# Swapping side chains on a minibinder against an Archangium PH domain-containing protein

The starting design was a 63-residue, two-helix minibinder set against a largely hydrophobic face of its target, a PH domain-containing protein from Archangium (possibly just one domain of it). All structures and binding changes here were computed, not measured.

Target sequence: MKPPKGFRLEEDGQRATLTWRWYSTDTVALMIVSVFWTVFLLEKHSRLSLLELFFFSSVAGAFVYATLMGLLNSTRVEVGNGELRIQHGPLPFWRMTRSLTMSGGSLTRLYGEEFRNAKGGLSYTLLALDTRGRQVKLVSRLENKEQVLYLERFLEHRLGIEDRPVKGEVAQRDQVA

Starting design: HHDERRRARRAALRAFFSLAFVLFVDVLERDGVDLSPEAVEFFGDVFEYLYKFFVDLPDDFDY

Predicted starting complex, target first:
């Protein structure tokens, strides 16, 4: 199975690494808005009240940081020797800057969830059940069904987790939105 | 707990970007820029897009 667009597979014997960048068309839009807003703020800063200056500076900071995340961040999923490691970075975002390392033997099932995002499109989250029946979020906010299905199959194959040959794949198994 | 935090975060982002839009228009009007209804709608759509982008950012408070 070939990796979807934007996913890079690297294999080294017993290890496989899947990497993708956060860059998207949203990143380009945010870059344009960031530049416009920053120029606007710099031209008008002396005419702003303290409250206006605070809000416009906060907005500028948010735009620039979101742009930098799209330009610099990537997600790395490593599988080898029965171990799963997921890394996000280099820029922190909320609580996603941490590394997740777990044994493949601690997972019993992988599945995707489909969500309707605020912009009206769909996004997908890959989840796992551990041996205690607890849900673990592995990767969130994937852009399309192909990405989450590929990632699920990639991890199931490499970790020896039971493959479910259900037509409709993860999206049918996960109708939550 | 998590649902409450998500609702509060969404409400805070809505308020933040709504206020930013109003202030943006106010600053332009103080500088003598008369925005057409079409321009106001366009900038409103831009701020709505930005609000939605930040709402849609990954959130791993859950689970």
């Amino acid at each position: 199975m070939k990796p979807p667009k934007g996913f890079r597979l690297e294999e080294d014997g017993q290890r496989a690494t899947l990497t993708w960048r956060w860059y998207s068309t949203d990143t380009v839009a945010l870059m344009i808005v960031s530049v416009f807003w920053t120029v606007f703020l710099l031209e008008k800063h002396s005419r702003l009240s303290l409250l206006e200056l605070f809000f416009f500076s906060s907005v500028a900071g948010a735009f620039v940081y979101a742009t930098l995340m799209g330009l610099l961040n990537s997600t790395r999923v490593e599988v080898g020797n029965g171990e799963l490691r997921i890394q996000h970075g280099p820029l922190p975002f909320w609580r996603m800057t941490r590394s997740l390392t777990m044994s493949g033997g601690s997972l019993t099932r992988l599945y995707g969830e489909e969500f309707r995002n605020a912009k009206g499109g769909l996004s997908y989250t890959l989840l796992a059940l551990d041996t205690r029946g607890r849900q673990v979020k592995l990767v969130s906010r994937l852009e399309n069904k192909e990405q989450v299905l590929y990632l699920e199959r990639f991890l199931e194959h490499r970790l020896g987790i039971e493959d479910r040959p259900v037509k409709g794949e993860v999206a049918q198994r996960d109708q939550v939105a | 707990h998590h649902d409450e935090r998500r609702r509060a975060r969404r409400a805070a982002l809505r308020a933040f970007f709504s206020l930013a839009f109003v202030l943006f228009v106010d600053v332009l009007e103080r500088d003598g820029v008369d925005l057409s209804p079409e321009a106001v709608e366009f900038f409103g759509d831009v701020f709505e897009y930005l609000y939605k982008f930040f709402v849609d950012l990954p959130d791993d408070f859950d689970y």

On the binder's first helix, Phe16, Leu19, Leu23 and Phe24 covered an aromatic patch that included target Trp37, Phe40, Phe55 and Phe56. Binder Arg30 and Asp31 added salt bridges at its edge. On the second helix, Leu50, Phe53 and Phe54 lay around target Phe63 and Ala66, and the far end reached the target loop carrying Phe93 and Met96.

## 1. F17L, D60A and F61W

Binder Phe17 had rested on target Phe63, Asp60 on target Met96, and Phe61 on target Arg95. Judged against the starting design, this mutant's predicted hold on the target was firmer, and it became the working design.

The pose shifted: Trp61 met target Phe93, Ala60 made a backbone hydrogen bond to target Thr97, and Leu17 only grazed target Val59. A larger ring may suit that hydrophobic loop, but this mutant alone could not divide the credit.

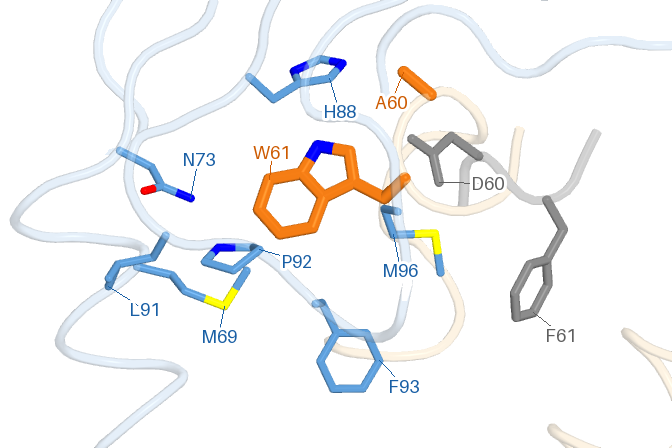
D60A and F61W near target His88, Phe93 and Met96, with old side chains gray, new ones orange and target residues blue. Here and below, any dashes link polar atoms that lie close in one sampled model; some don't hold up in repeat predictions, and the text doesn't count them.

## 2. L50T

Binder Leu50 had packed against target Ala62 and Phe63. Carrying L50T, the binder was about unchanged in predicted binding, so the working design kept leucine.

In a shifted pose, threonine still touched target Phe63 and hydrogen-bonded to target Trp37. That bond may have made up for the smaller hydrophobic surface.

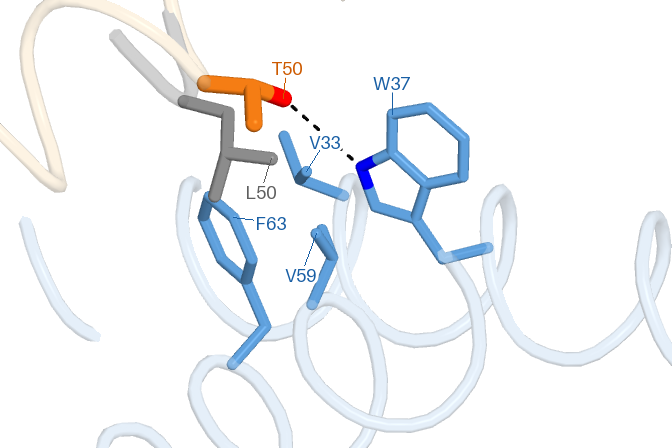
L50T beside target Trp37 and Phe63, with the old binder overlaid on the new pose.

## 3. L23I, K52V and F54L

Binder Leu23 had sat on target Phe55 and Phe56, Lys52 had brushed target Asn117, and Phe54 had covered target Ala62, Ala66 and Phe93. Bottom line on this trio: much poorer predicted binding, and it was dropped.

The mutant could not be placed reliably. Losing a ring at 54 or moving the branch at 23 could have spoiled the packing, and isoleucine and valine both favor helices less than the residues they replaced.

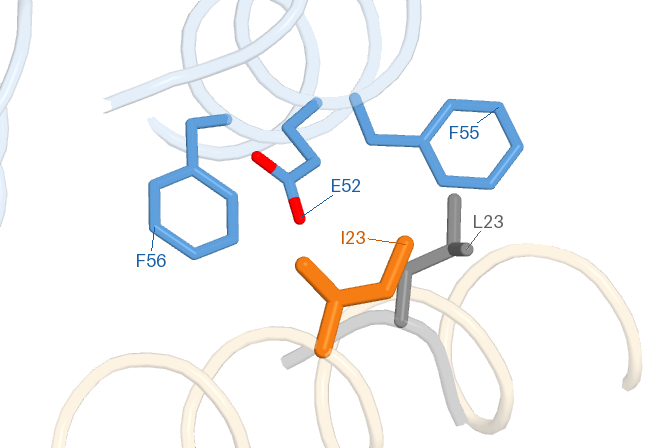
L23I beside target Glu52, Phe55 and Phe56.

## 4. V46I

Binder Val46 had touched target Val33 and Phe63. Taken on its own, V46I appeared to favor binding in the prediction, and it joined the working design.

Isoleucine kept the same partners. Its extra carbon probably filled the space between them more snugly while preserving valine's branched, nonpolar character.

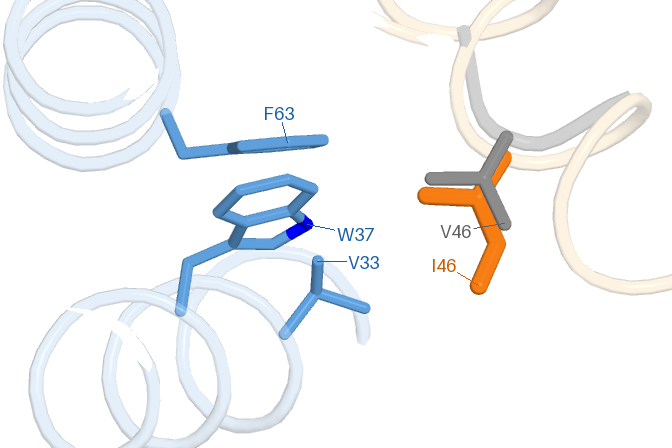
V46I near target Val33, Trp37 and Phe63.

## 5. L19V, L57R and Y63F

Binder Leu19 had leaned on target Phe55, Leu57 on target Trp22, Met69 and Phe93, and Tyr63 on target Leu100. The computed verdict on these swaps was a probable large impairment, so none was kept.

No dependable pose emerged. Putting a charged arginine among hydrophobic neighbors is a natural suspect, though the other two swaps could have contributed.

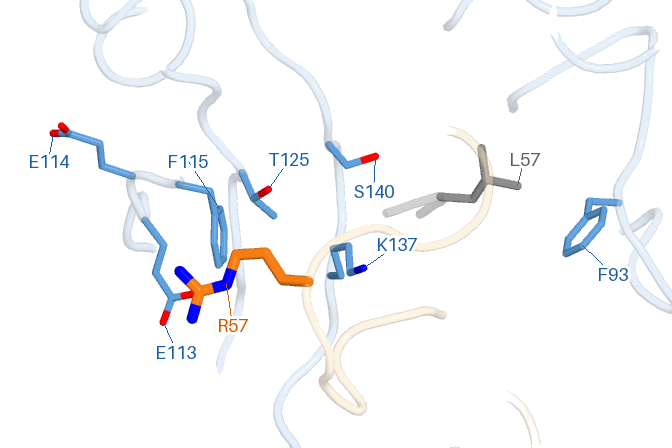
L57R, overlaid on the earlier pose, near target Phe93, Glu113 and Phe115.

## 6. F16Y

Binder Phe16 had packed against target Phe54, Phe55 and Ser58. I'd call F16Y a heavy loser for predicted binding, and phenylalanine stayed.

Tyrosine touched target Phe55 and Val59 and hydrogen-bonded to target Ser58, while binder Ala20 lost target Phe55. Accommodating the hydroxyl may have disturbed the nearby packing by more than the new bond repaid.

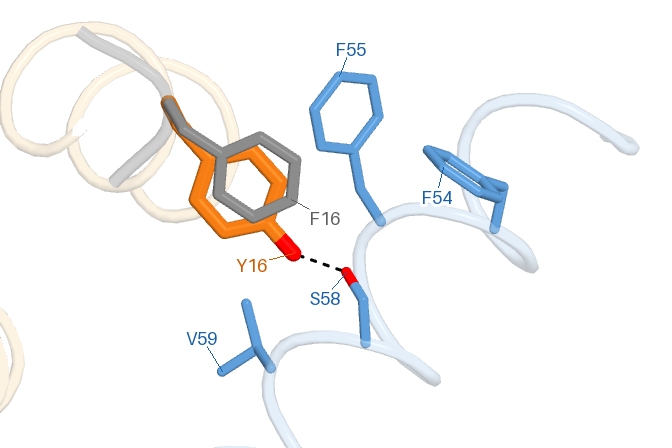
F16Y among target Phe54, Phe55, Ser58 and Val59.

## 7. L50F

Binder Leu50, still against target Ala62 and Phe63, was swapped for phenylalanine. Compared with the working design, the mutant's modelled hold was far looser, and it was set aside.

There was no trustworthy pose to inspect. Since the smaller threonine had been tolerated, a rigid ring was probably too bulky for this spot.

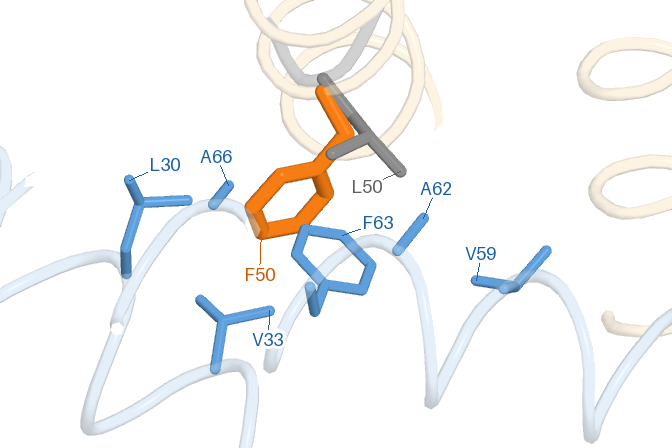
L50F, overlaid on the earlier pose, near target Val33, Ala62 and Phe63.

## 8. E48I

Binder Glu48 had touched target Ala118. With E48I, expected binding was essentially unchanged, and glutamate remained.

Isoleucine found no consistent partner on the target, which suggests that the original contact was peripheral and contributed little.

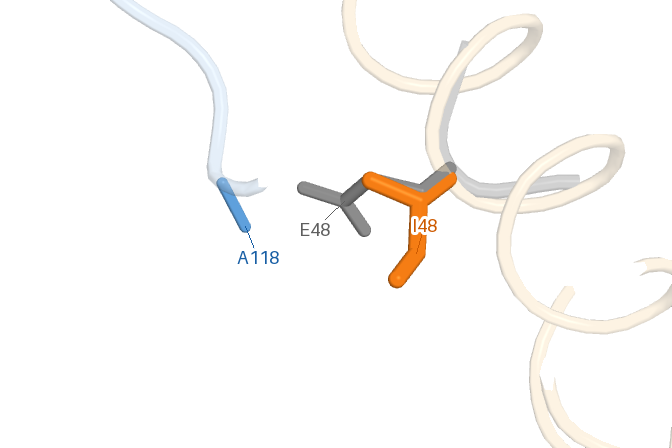
E48I near target Ala118.

## 9. D62I

Binder Asp62, in the tail, had no stable target contact in the working design. The bottom line on D62I was predicted binding more or less unaffected, so it was not adopted.

Isoleucine did reach target Met102 and Val136, and binder Pro58 picked up target Met96. The contacts don't explain the lack of gain, though packing by a flexible tail may be worth little.

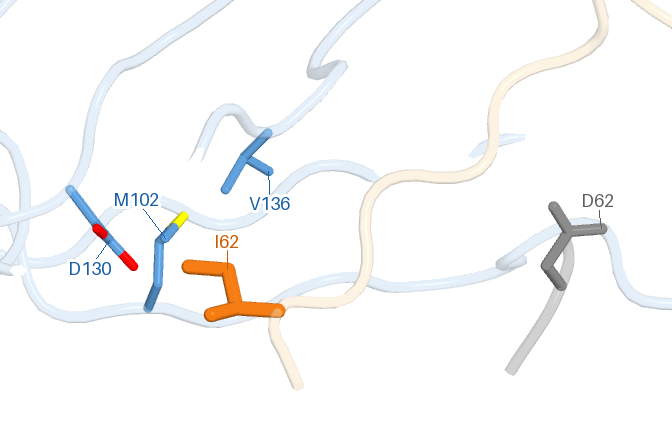
D62I near target Met102, Asp130 and Val136.

## 10. L50A

This swap put alanine in place of binder Leu50, the neighbor of target Ala62 and Phe63. By itself, L50A appeared to strongly disfavor modelled binding, and leucine stayed.

Alanine touched only target Phe63, the pose moved, and binder Ala20 lost target Phe55. Together with the threonine and phenylalanine results, this suggests a site for a medium-sized residue. Alanine offered neither leucine's bulk nor threonine's hydrogen bond.

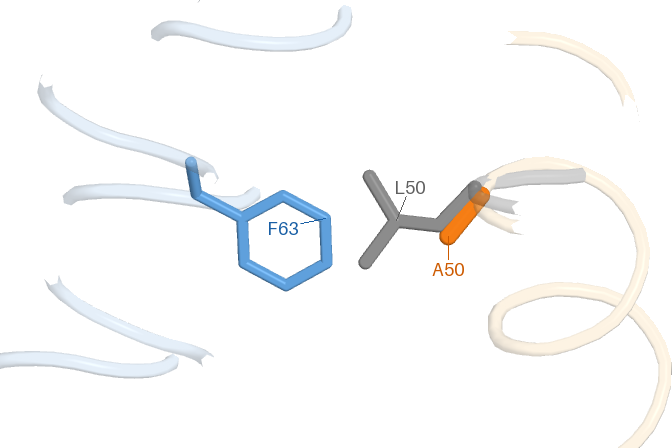
L50A beside target Phe63, with the old binder overlaid on the new pose.

## 11. F24V

Binder Phe24 had nestled among target Trp37, Phe40 and Phe56. F24V on the target came out as a probable severe impairment in the prediction, and it was discarded.

The binder no longer settled into a credible pose. Valine presumably lacked the reach and broad face needed to engage this aromatic cluster.

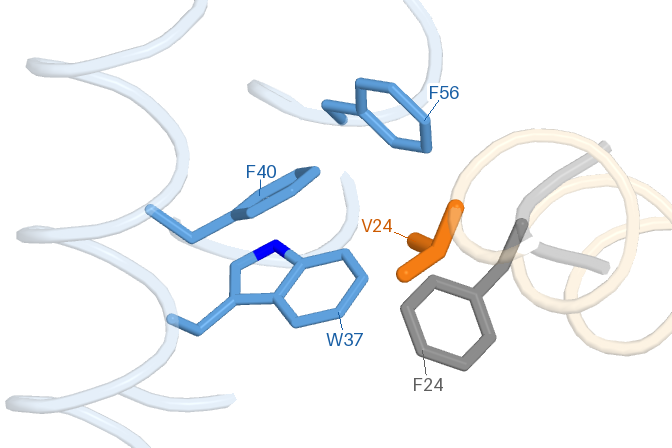
F24V facing target Trp37, Phe40 and Phe56.

## 12. W61F

Binder Trp61 had been lying against target Met96, and this swap restored the original phenylalanine. I'd count W61F as a big loser for computed binding, so tryptophan was retained.

Phenylalanine made only a glancing contact with target Thr97. The larger indole seems to have been needed to reach the loop, which supports a role for F61W in the first mutant's gain.

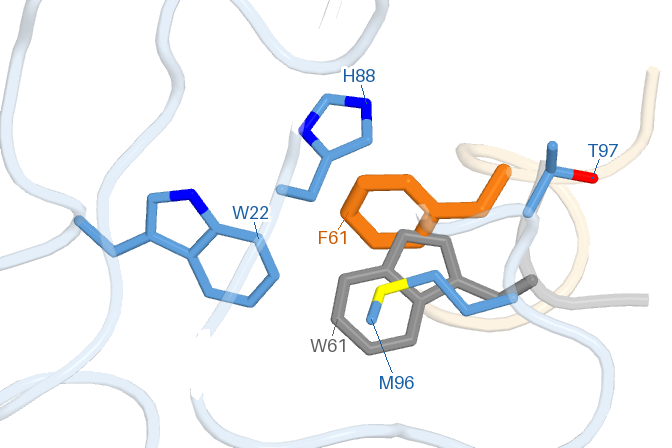
W61F near target Trp22, His88, Met96 and Thr97.

## 13. A20V, L28A and L57W

Binder Ala20 had touched target Phe55, Leu28 had skimmed target Phe40, and Leu57 had packed on target Trp22, Met69 and Phe93. Against the working design, this mutant's predicted grip was much looser, and it went no further.

Val20 reached target Trp37, Phe55, Phe56 and Val59, and Trp57 met target Trp22, Phe93, Met96 and Arg141, while Ala28 had no lasting contact. The pose shifted, and binder Val27 lost target Glu52. The added bulk may have pushed the helices out of place, but no single swap can be blamed.

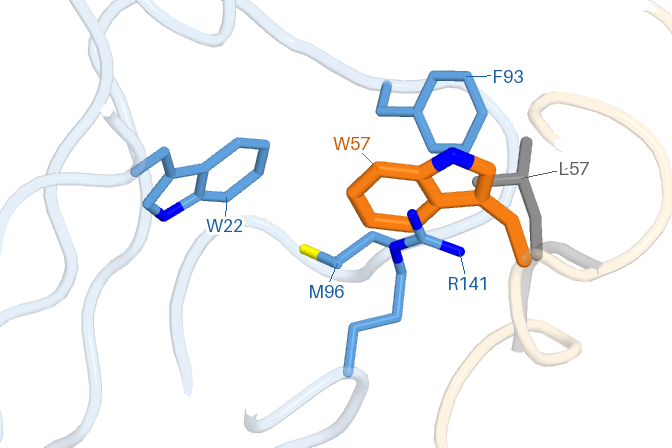
L57W among target Trp22, Phe93, Met96 and Arg141.

## 14. P58F

Binder Pro58, late in the second helix, had touched target His88. Carrying P58F, the binder was greatly improved in predicted binding, and this became the working design.

Phenylalanine packed against target Phe93 and Trp94. As the pose shifted, binder Leu17 gained target Phe63 and binder Ala20 gained target Trp37. The ring likely suited its aromatic neighbors, and removing proline, which cannot donate a backbone hydrogen bond, may also have steadied the helix.

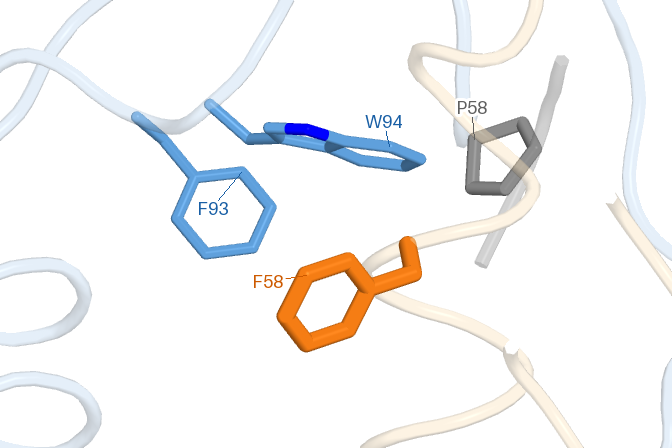
P58F beside target Phe93 and Trp94, with the old binder overlaid on the new pose.

## 15. L23A, F24N and Y49D

Binder Leu23 had covered target Phe55 and Phe56, and Phe24 target Phe36, Trp37 and Phe40. Binder Tyr49 had hydrogen-bonded to target Asp26 and touched target Ala29, Leu30 and Lys119. The upshot for this set was far poorer computed binding, and it was rejected.

No convincing pose was found. The swaps stripped away hydrophobic surface and probably put a negative charge near target Asp26, so any of them could have hurt.

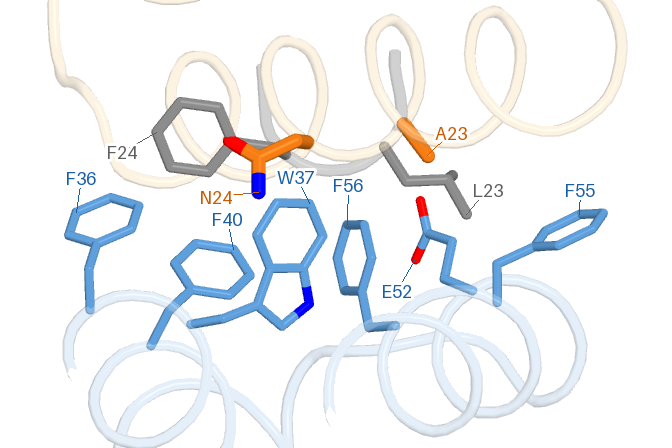
F24N and L23A facing target Trp37, Phe40, Phe55 and Phe56.

## 16. L17K, L57V and Y63W

Binder Leu17 had contacted target Phe63, Leu57 target Met69 and Phe93, and Tyr63 target Lys137. Taken together, the swaps appeared to sharply disfavor predicted binding, and the working design stood.

Lys17 had no regular partner, and Val57 kept only target Phe93. Trp63 spread over target Thr97, Lys137, Leu138 and Ser140, but binder Ala20 and Phe24 lost some packing. The gains at the tail apparently could not offset the losses along the helices.

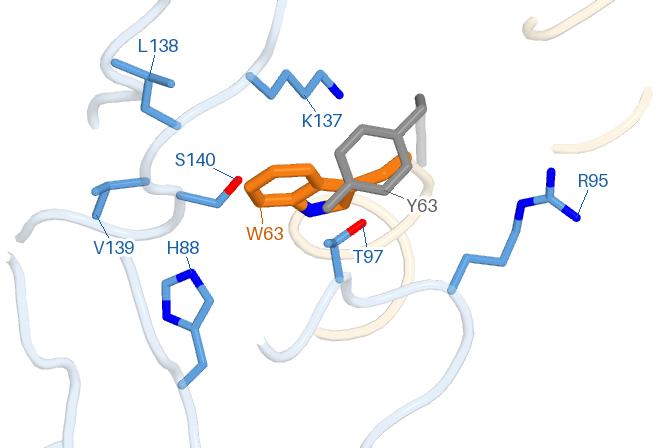
Y63W near target Thr97, Lys137, Leu138 and Ser140.

## 17. F47V

Binder Phe47 had rested on target Trp37. In the model, F47V was a probable wash, and phenylalanine was kept.

Valine made no persistent target contact, while binder Phe43 picked up target Phe36. That may have compensated, or the ring at 47 may simply have mattered little.

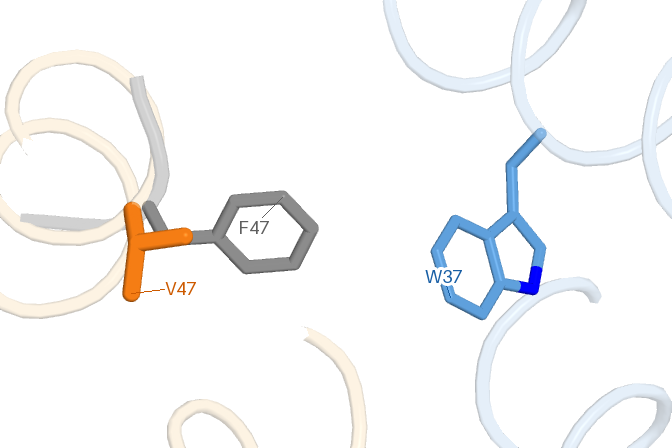
F47V near target Trp37.

## What this target wants from a binder

The best design was the fourteenth mutant, carrying F17L, V46I, P58F, D60A and F61W. Its interface was confidently modelled, and its predicted binding was far better than the starting design's.

Final design: HHDERRRARRAALRAFLSLAFVLFVDVLERDGVDLSPEAVEFFGDIFEYLYKFFVDLFDAWDY

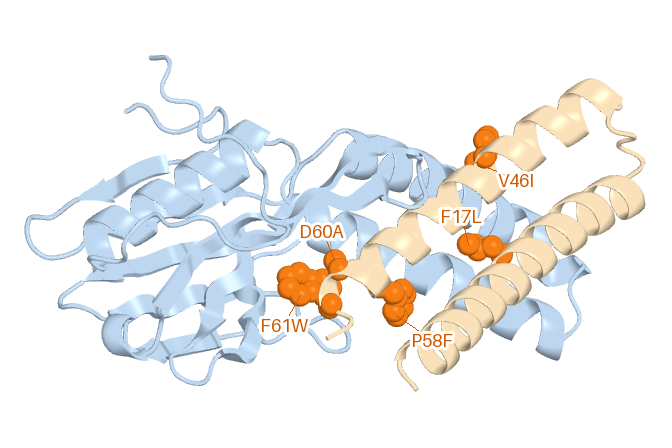
The whole final complex, with the target pale blue, the binder pale orange and side chains changed from the start as orange spheres.

The predictions favored well-fitted hydrophobic packing along both helices. On the binder's first helix, that meant phenylalanine at 16, against target Phe55 and Val59, and at 24, against target Phe36, Trp37 and Phe40. On the second, it meant isoleucine at 46 and a medium-sized residue such as leucine at 50, near target Val33 and Phe63. Further along, large aromatics were preferred: binder Phe58 against target Phe93 and Trp94, and binder Trp61 against target Trp22, His88, Phe93 and Met96.

Binder Leu23, Tyr49, Phe54 and Leu57 look worth keeping, though they were only changed alongside other residues. The salt bridges from binder Arg30 to target Glu52, and from binder Asp31 to target Lys44 and Arg47, were present in the final design but never tested. Binder positions 47, 48 and 62 tolerated the swaps tried.

The predictions argued against shrinking the rings at binder positions 24 and 61, adding a hydroxyl at 16, and going as small as alanine or as large as phenylalanine at 50. They also gave no reason to chase extra contacts at the tail, least of all at the expense of packing along the helices.